# Side-chain swaps in a minibinder against a DUF86 protein

The target is a DUF86 domain-containing protein from Planctomycetota.

Target sequence: MRRDPDRDDGAYLWDMLRHAEELVRIAGSRTIEDLKSDRIFRLAVERLIEIIGEASRSVGDETRRRHANIQWRAIEAQRHVLAHEYGDIDVHKIWRVVTTHVPELIEQLRPIVPDPPPDPLPEE

Starting minibinder: MSEEERREYREALFAALMAGLWSGANAEAGAEFLDRFLAYFDADGASETDRKLARLARRLIEITDDEEFDETMDEFMDVYAAANQ

All structures and binding outcomes here are computed, not measured.

## Helices 4 and 1

The first mutant is Met73Phe, in binder helix 4, where methionine rests against the target's Ala77 and His80. It comes out ahead in the prediction and becomes the running best. The ring keeps those contacts and also reaches target Val81, so a larger, stiffer hydrophobic group probably fills this patch better.

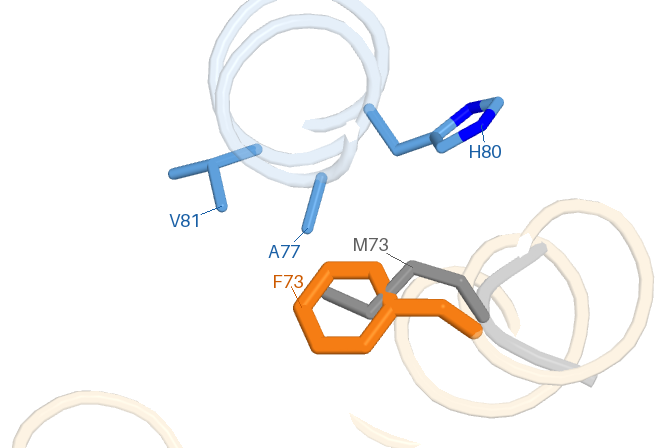
Met73Phe beside target Ala77, His80 and Val81, with the old side chain gray, the new one orange and target residues blue. These views use one predicted model apiece and draw its polar contacts as dashes; only those that persist from model to model count as bonds in the text.

Glu11Lys reverses a charge in helix 1, at a residue with no stable target contact in the running best. Predicted affinity is about the same, and the swap is dropped. Lysine finds no partner either.

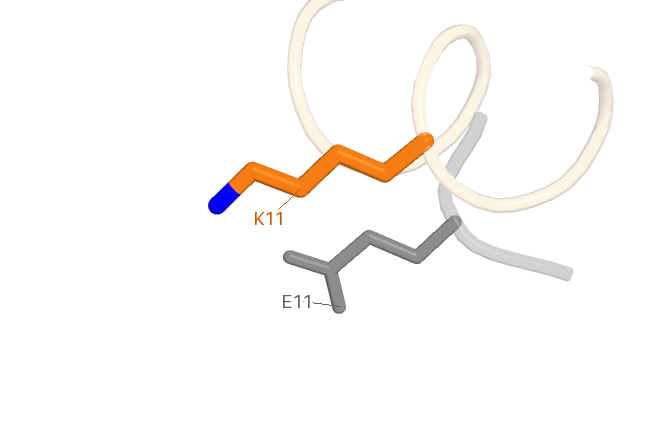
Glu11Lys, with no target residue near enough to draw.

Asp74Glu lengthens a helix 4 acid that lies against target His80 and hydrogen-bonds to it and to His84. The prediction hardly moves, so aspartate stays. Glutamate still touches His80 but loses the hydrogen bonds, apparently at little cost here.

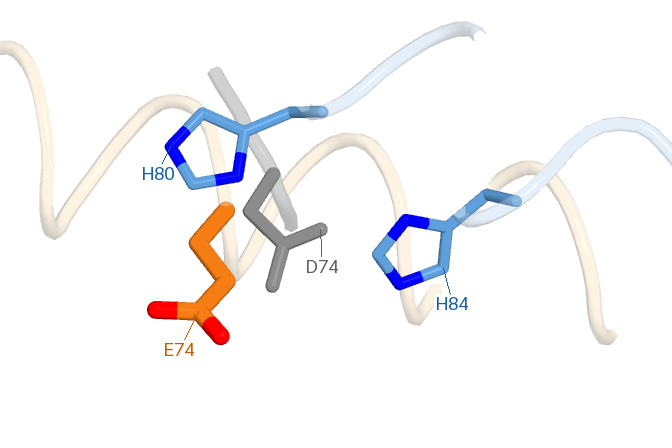
Asp74Glu with target His80 and His84.

## The loops and their neighbors

Ile63Thr changes a loop residue whose backbone hydrogen-bonds to target Arg73. It comes out level in the prediction and is not kept. Threonine makes the same bond, which needs no particular side chain.

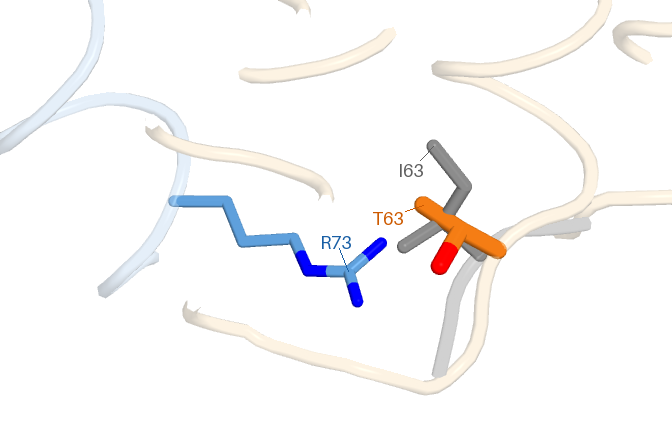
Ile63Thr with target Arg73.

Gly24Ala adds a methyl group in another loop, where the backbone hydrogen-bonds to target Gln71. Predicted affinity is far lower, and glycine stays. The backbone bond survives, while the binder's Asp74 and Asp78 lose interactions with target His84. The loop may need a conformation that only glycine adopts easily, though the local contacts do not explain the drop.

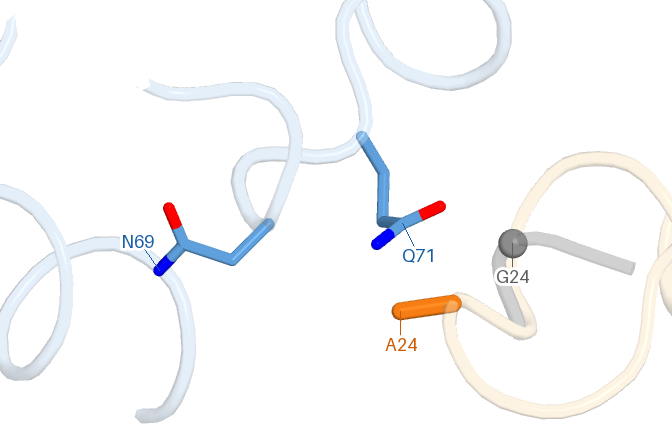
Gly24Ala with target Asn69 and Gln71.

The next mutant pairs Trp22Glu in helix 1 with Phe69Leu in helix 4. The tryptophan nestles against target Ala74, Ile75 and His101, and the phenylalanine against Arg73. The pair is predicted to destabilize the complex severely and is discarded. The binder can no longer be placed reliably. A charge on a largely hydrophobic patch is a plausible cause, but the two swaps cannot be separated.

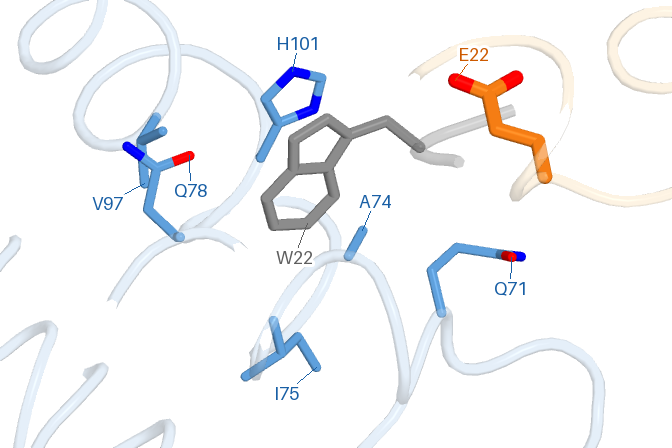
Trp22Glu laid onto the earlier design's pose, with target Gln71, Ala74, Ile75, Gln78, Val97 and His101.

Asp66Asn neutralizes a helix 4 acid that sits near target Asp61 and forms salt bridges with Arg64 and Arg73. This mutant falls far behind in the prediction and is dropped. Its binding mode is uncertain. Since asparagine is nearly the same size, the charge pairing with the arginines is probably what matters.

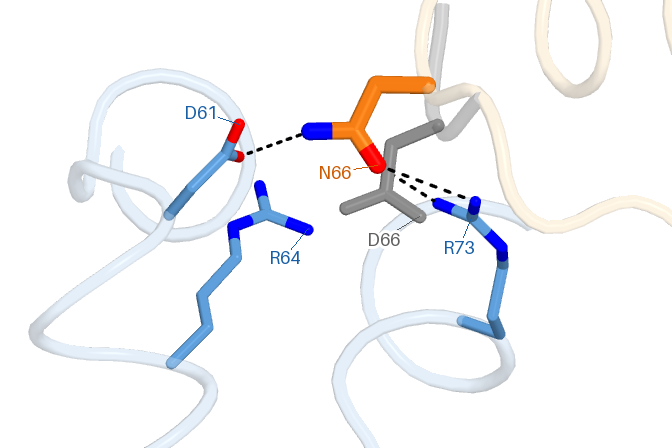
Asp66Asn with target Asp61, Arg64 and Arg73.

## Around target His80 and His84

Asp70Ser and Ala81Val come together in helix 4. The aspartate forms a salt bridge with target Arg79 and hydrogen-bonds to His80, but lies close to the like-charged Glu76; the alanine only grazes target His84. The pair is predicted to stabilize the complex and joins the running best. Serine hydrogen-bonds to Glu76 as well as His80, and valine leans on target His84 and Tyr86. Relief of charge repulsion, added hydrophobic contact or both could account for the gain.

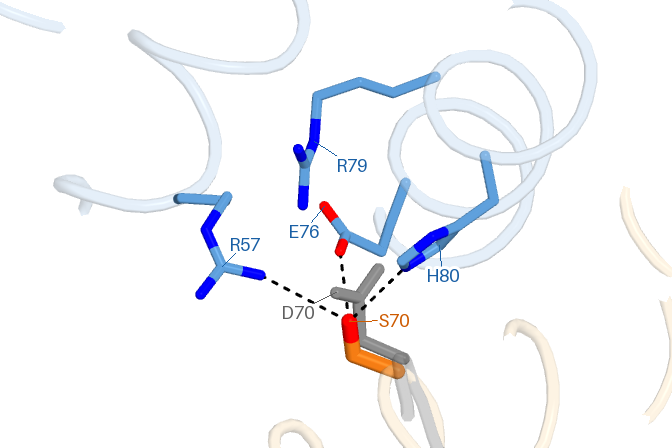
Asp70Ser with target Arg57, Glu76, Arg79 and His80.

Glu11Lys and Asp74Glu are now combined. Binder Glu11 still lacks a stable partner, while Asp74 hydrogen-bonds to target His80 and His84. Predicted affinity is lower, and neither swap is kept. Lysine remains unengaged, glutamate loses the histidine bonds, and binder Ser70 lets go of target Glu76. The longer acid may disturb the neighboring polar network.

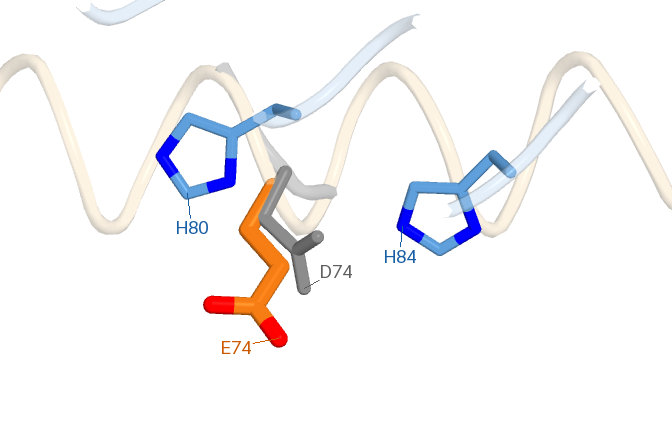
Asp74Glu in the double mutant, with target His80 and His84.

Phe14Tyr and Phe73Tyr each add a hydroxyl to a binder ring. Phe14, in helix 1, contacts target Val81 and Lys93, and Phe73 covers target Ala77, His80 and Val81. The mutant comes out behind in the prediction, so both phenylalanines stay. Tyr14 loses Lys93, while Tyr73 hydrogen-bonds to the Ala77 backbone and leaves Val81. New polar contacts seem not to repay the lost packing, though either swap could be responsible.

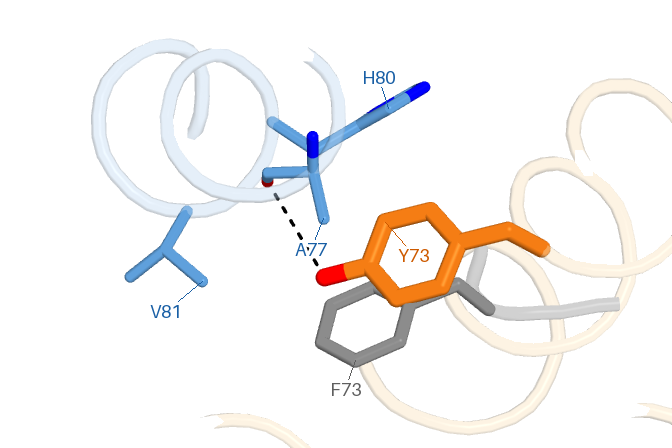
Phe73Tyr with target Ala77, His80 and Val81.

Asp78Glu extends a helix 4 side chain that hydrogen-bonds to target His84. Predicted affinity is essentially unchanged, and aspartate stays. Glutamate rests against the histidine instead, apparently an even trade.

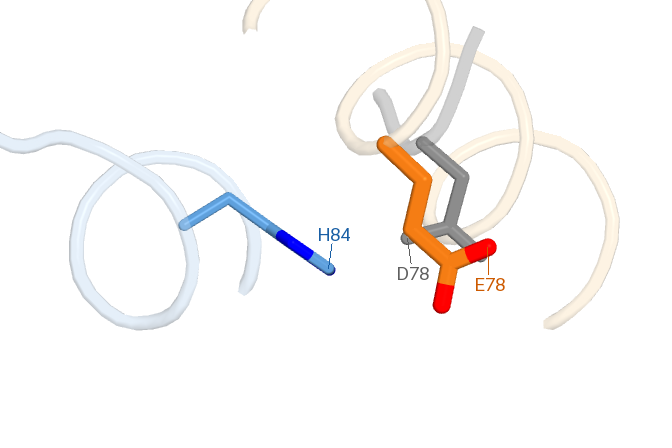
Asp78Glu with target His84.

## The helix ends and the central face

Tyr80Leu sits late in helix 4, where the tyrosine only brushes target Lys93. Predicted affinity is higher, making this the running best. Leucine settles against target Tyr86, which also gains contact with binder Phe14 and a hydrogen bond from binder Asn84, although binder Val81 loses its packing with target His84. The smaller side chain probably lets Tyr86 fit between the two helices.

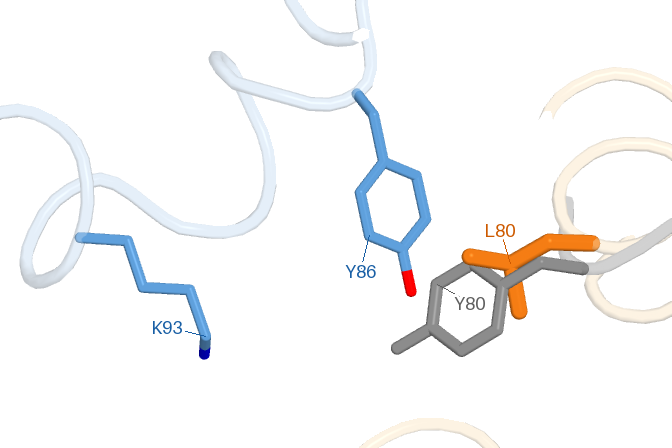
Tyr80Leu with target Tyr86 and Lys93.

Arg6Ser removes a charge early in helix 1, where arginine makes no lasting target contact. The prediction is about even, and the swap is left out. Serine likewise stays clear of the target.

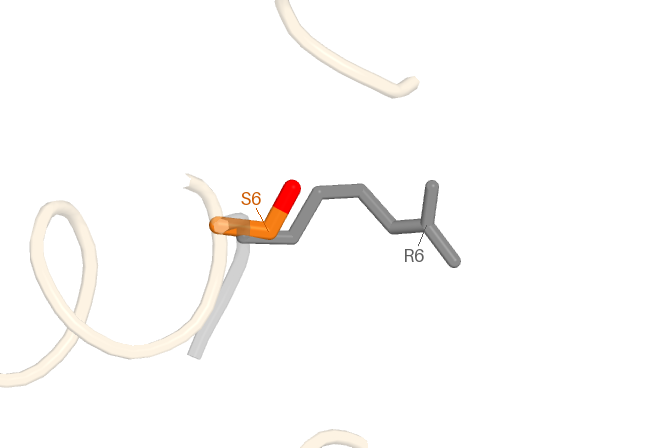
Arg6Ser, with no target residue near enough to draw.

Phe73Tyr returns alongside Val81Ile. Binder Phe73 lies over target Ala77, His80 and Val81, while the binder's own Val81 now just skims target His84 and Tyr86. The pair comes out far behind in the prediction and is discarded. Tyr73 again trades target Val81 for a bond to the Ala77 backbone, binder Phe14 and Met18 also lose that valine, and isoleucine finds no stable contact. The hydroxyl may disrupt this hydrophobic cluster, but neither mutant carrying it isolates its effect.

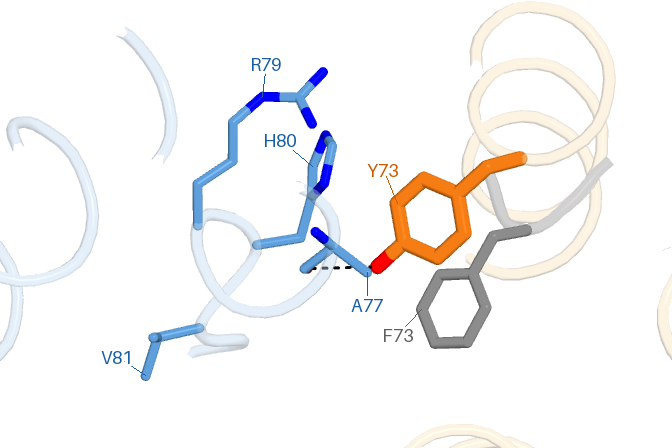
Phe73Tyr with target Ala77, Arg79, His80 and Val81.

Glu11Lys and Asp74Glu are paired again on the Leu80 background. Here binder Glu11 touches and hydrogen-bonds to target Tyr86, near Asp90, and binder Asp74 touches target His80 and bonds to His84. Predicted affinity is much lower, so the running best stands. Lysine scarcely reaches Tyr86, and glutamate moves its hydrogen bond from His84 to His80. The penalty may be larger now because Glu11 has an interaction to lose.

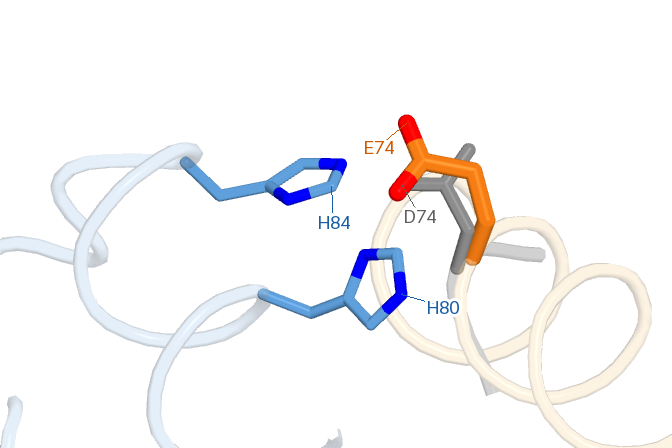
Asp74Glu in the double mutant on the Leu80 background, with target His80 and His84.

Trp22Pro comes with Leu80Lys. The tryptophan lies against target Ala74, Ile75, Val97 and His101, and the leucine against target Tyr86. Together the swaps are predicted to destabilize the complex greatly, and both are dropped. No dependable arrangement emerges. Proline removes the large ring and may distort helix 1, while lysine brings charge to a hydrophobic contact; either could be the cause.

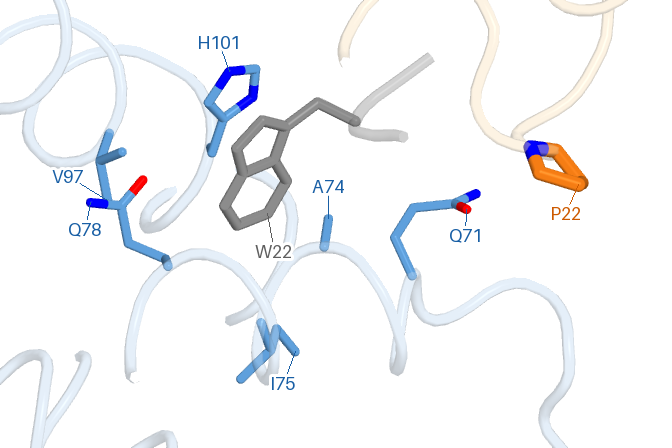
Trp22Pro laid onto the earlier design's pose, with target Gln71, Ala74, Ile75, Gln78, Val97 and His101.

Asp74Glu is next made alone, replacing the aspartate that touches target His80 and hydrogen-bonds to His84. It comes out behind in the prediction and is not kept. Glutamate bonds to His80 instead. Losing the His84 bond was tolerated earlier, so the preference for aspartate seems to depend on its surroundings. The drop is milder than with Glu11Lys included, suggesting that lysine carries its own cost on this background.

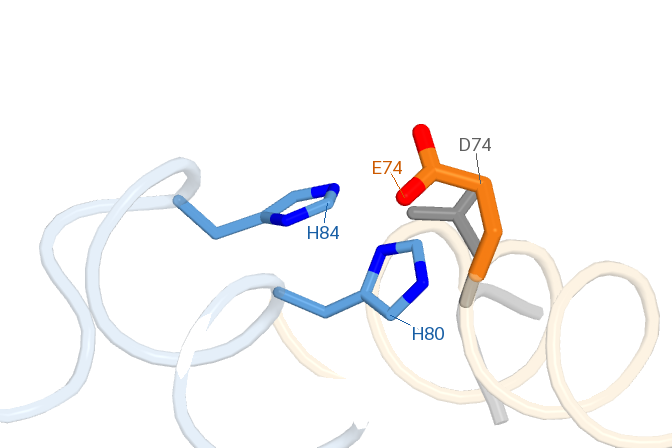
Asp74Glu alone, with target His80 and His84.

## The charged rim

Ala19Asp places an acid at a helix 1 position with no persistent target contact. Predicted affinity stays about level, and alanine remains. Aspartate forms salt bridges with target Lys93 and Arg96, but these may only just repay the cost of stripping water from the charges.

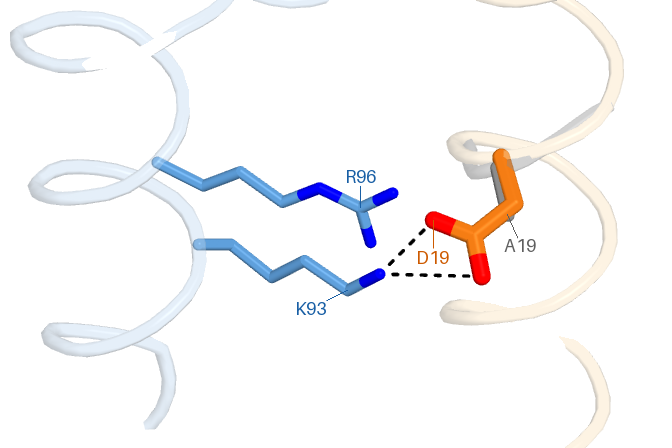
Ala19Asp with target Lys93 and Arg96.

Thr64Ala, in a loop, accompanies Glu67Val in helix 4. The threonine backbone hydrogen-bonds to target Arg73, and the glutamate forms a salt bridge with target Arg57. The mutant roughly ties in the prediction and is not adopted. Alanine keeps the backbone bond while valine loses the salt bridge, which therefore seems to contribute little.

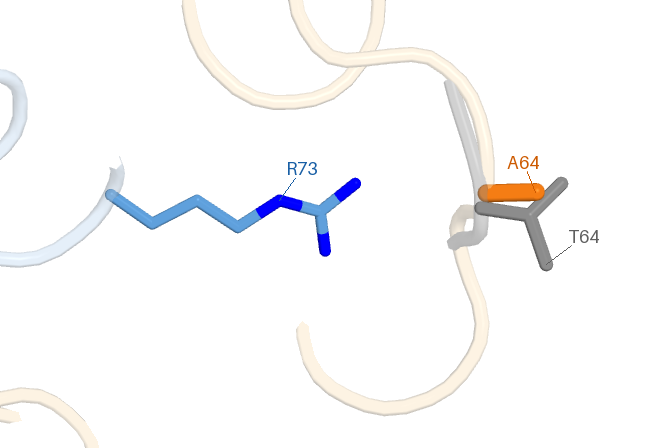
Thr64Ala with target Arg73.

## The whole interface

The overall best design carries Asp70Ser, Met73Phe, Tyr80Leu and Ala81Val. It comes out far ahead of the start in the prediction, with a confidently modelled interface.

Final sequence: MSEEERREYREALFAALMAGLWSGANAEAGAEFLDRFLAYFDADGASETDRKLARLARRLIEITDDEEFSETFDEFMDVLVAANQ

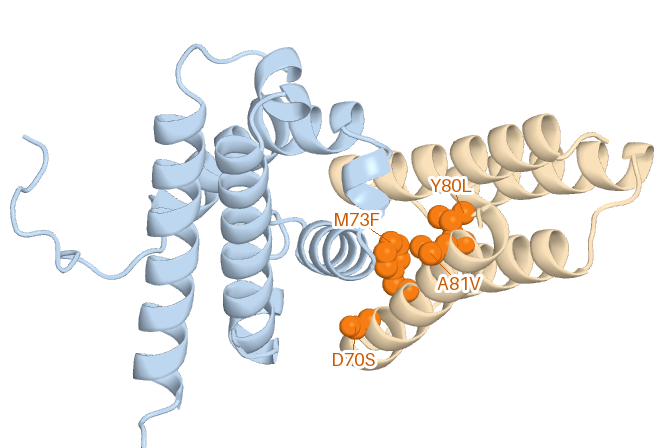
The final complex, with the target pale blue, the binder pale orange and side chains that differ from the start as orange spheres.

The predictions favor a hydrophobic center, with phenylalanine at binder position 73 over target Ala77, His80 and Val81, and leucine at binder position 80 against target Tyr86. Binder Phe14, Trp22 and Phe69 extend this surface, though the evidence for them comes from paired swaps. Serine at binder position 70, beside target Glu76, is favored jointly with valine at binder position 81.

Around that center, the predictions favor an acid at binder position 66 facing target Arg64 and Arg73, and glycine at loop position 24. In the final design they also prefer the short Asp74 beside the target histidines and Glu11 against target Tyr86. They argue against neutralizing Asp66, enlarging Gly24 and, less certainly, adding hydroxyls or charges to the hydrophobic contacts or proline at position 22. Rim salt bridges from binder positions 19 and 67 make little predicted difference.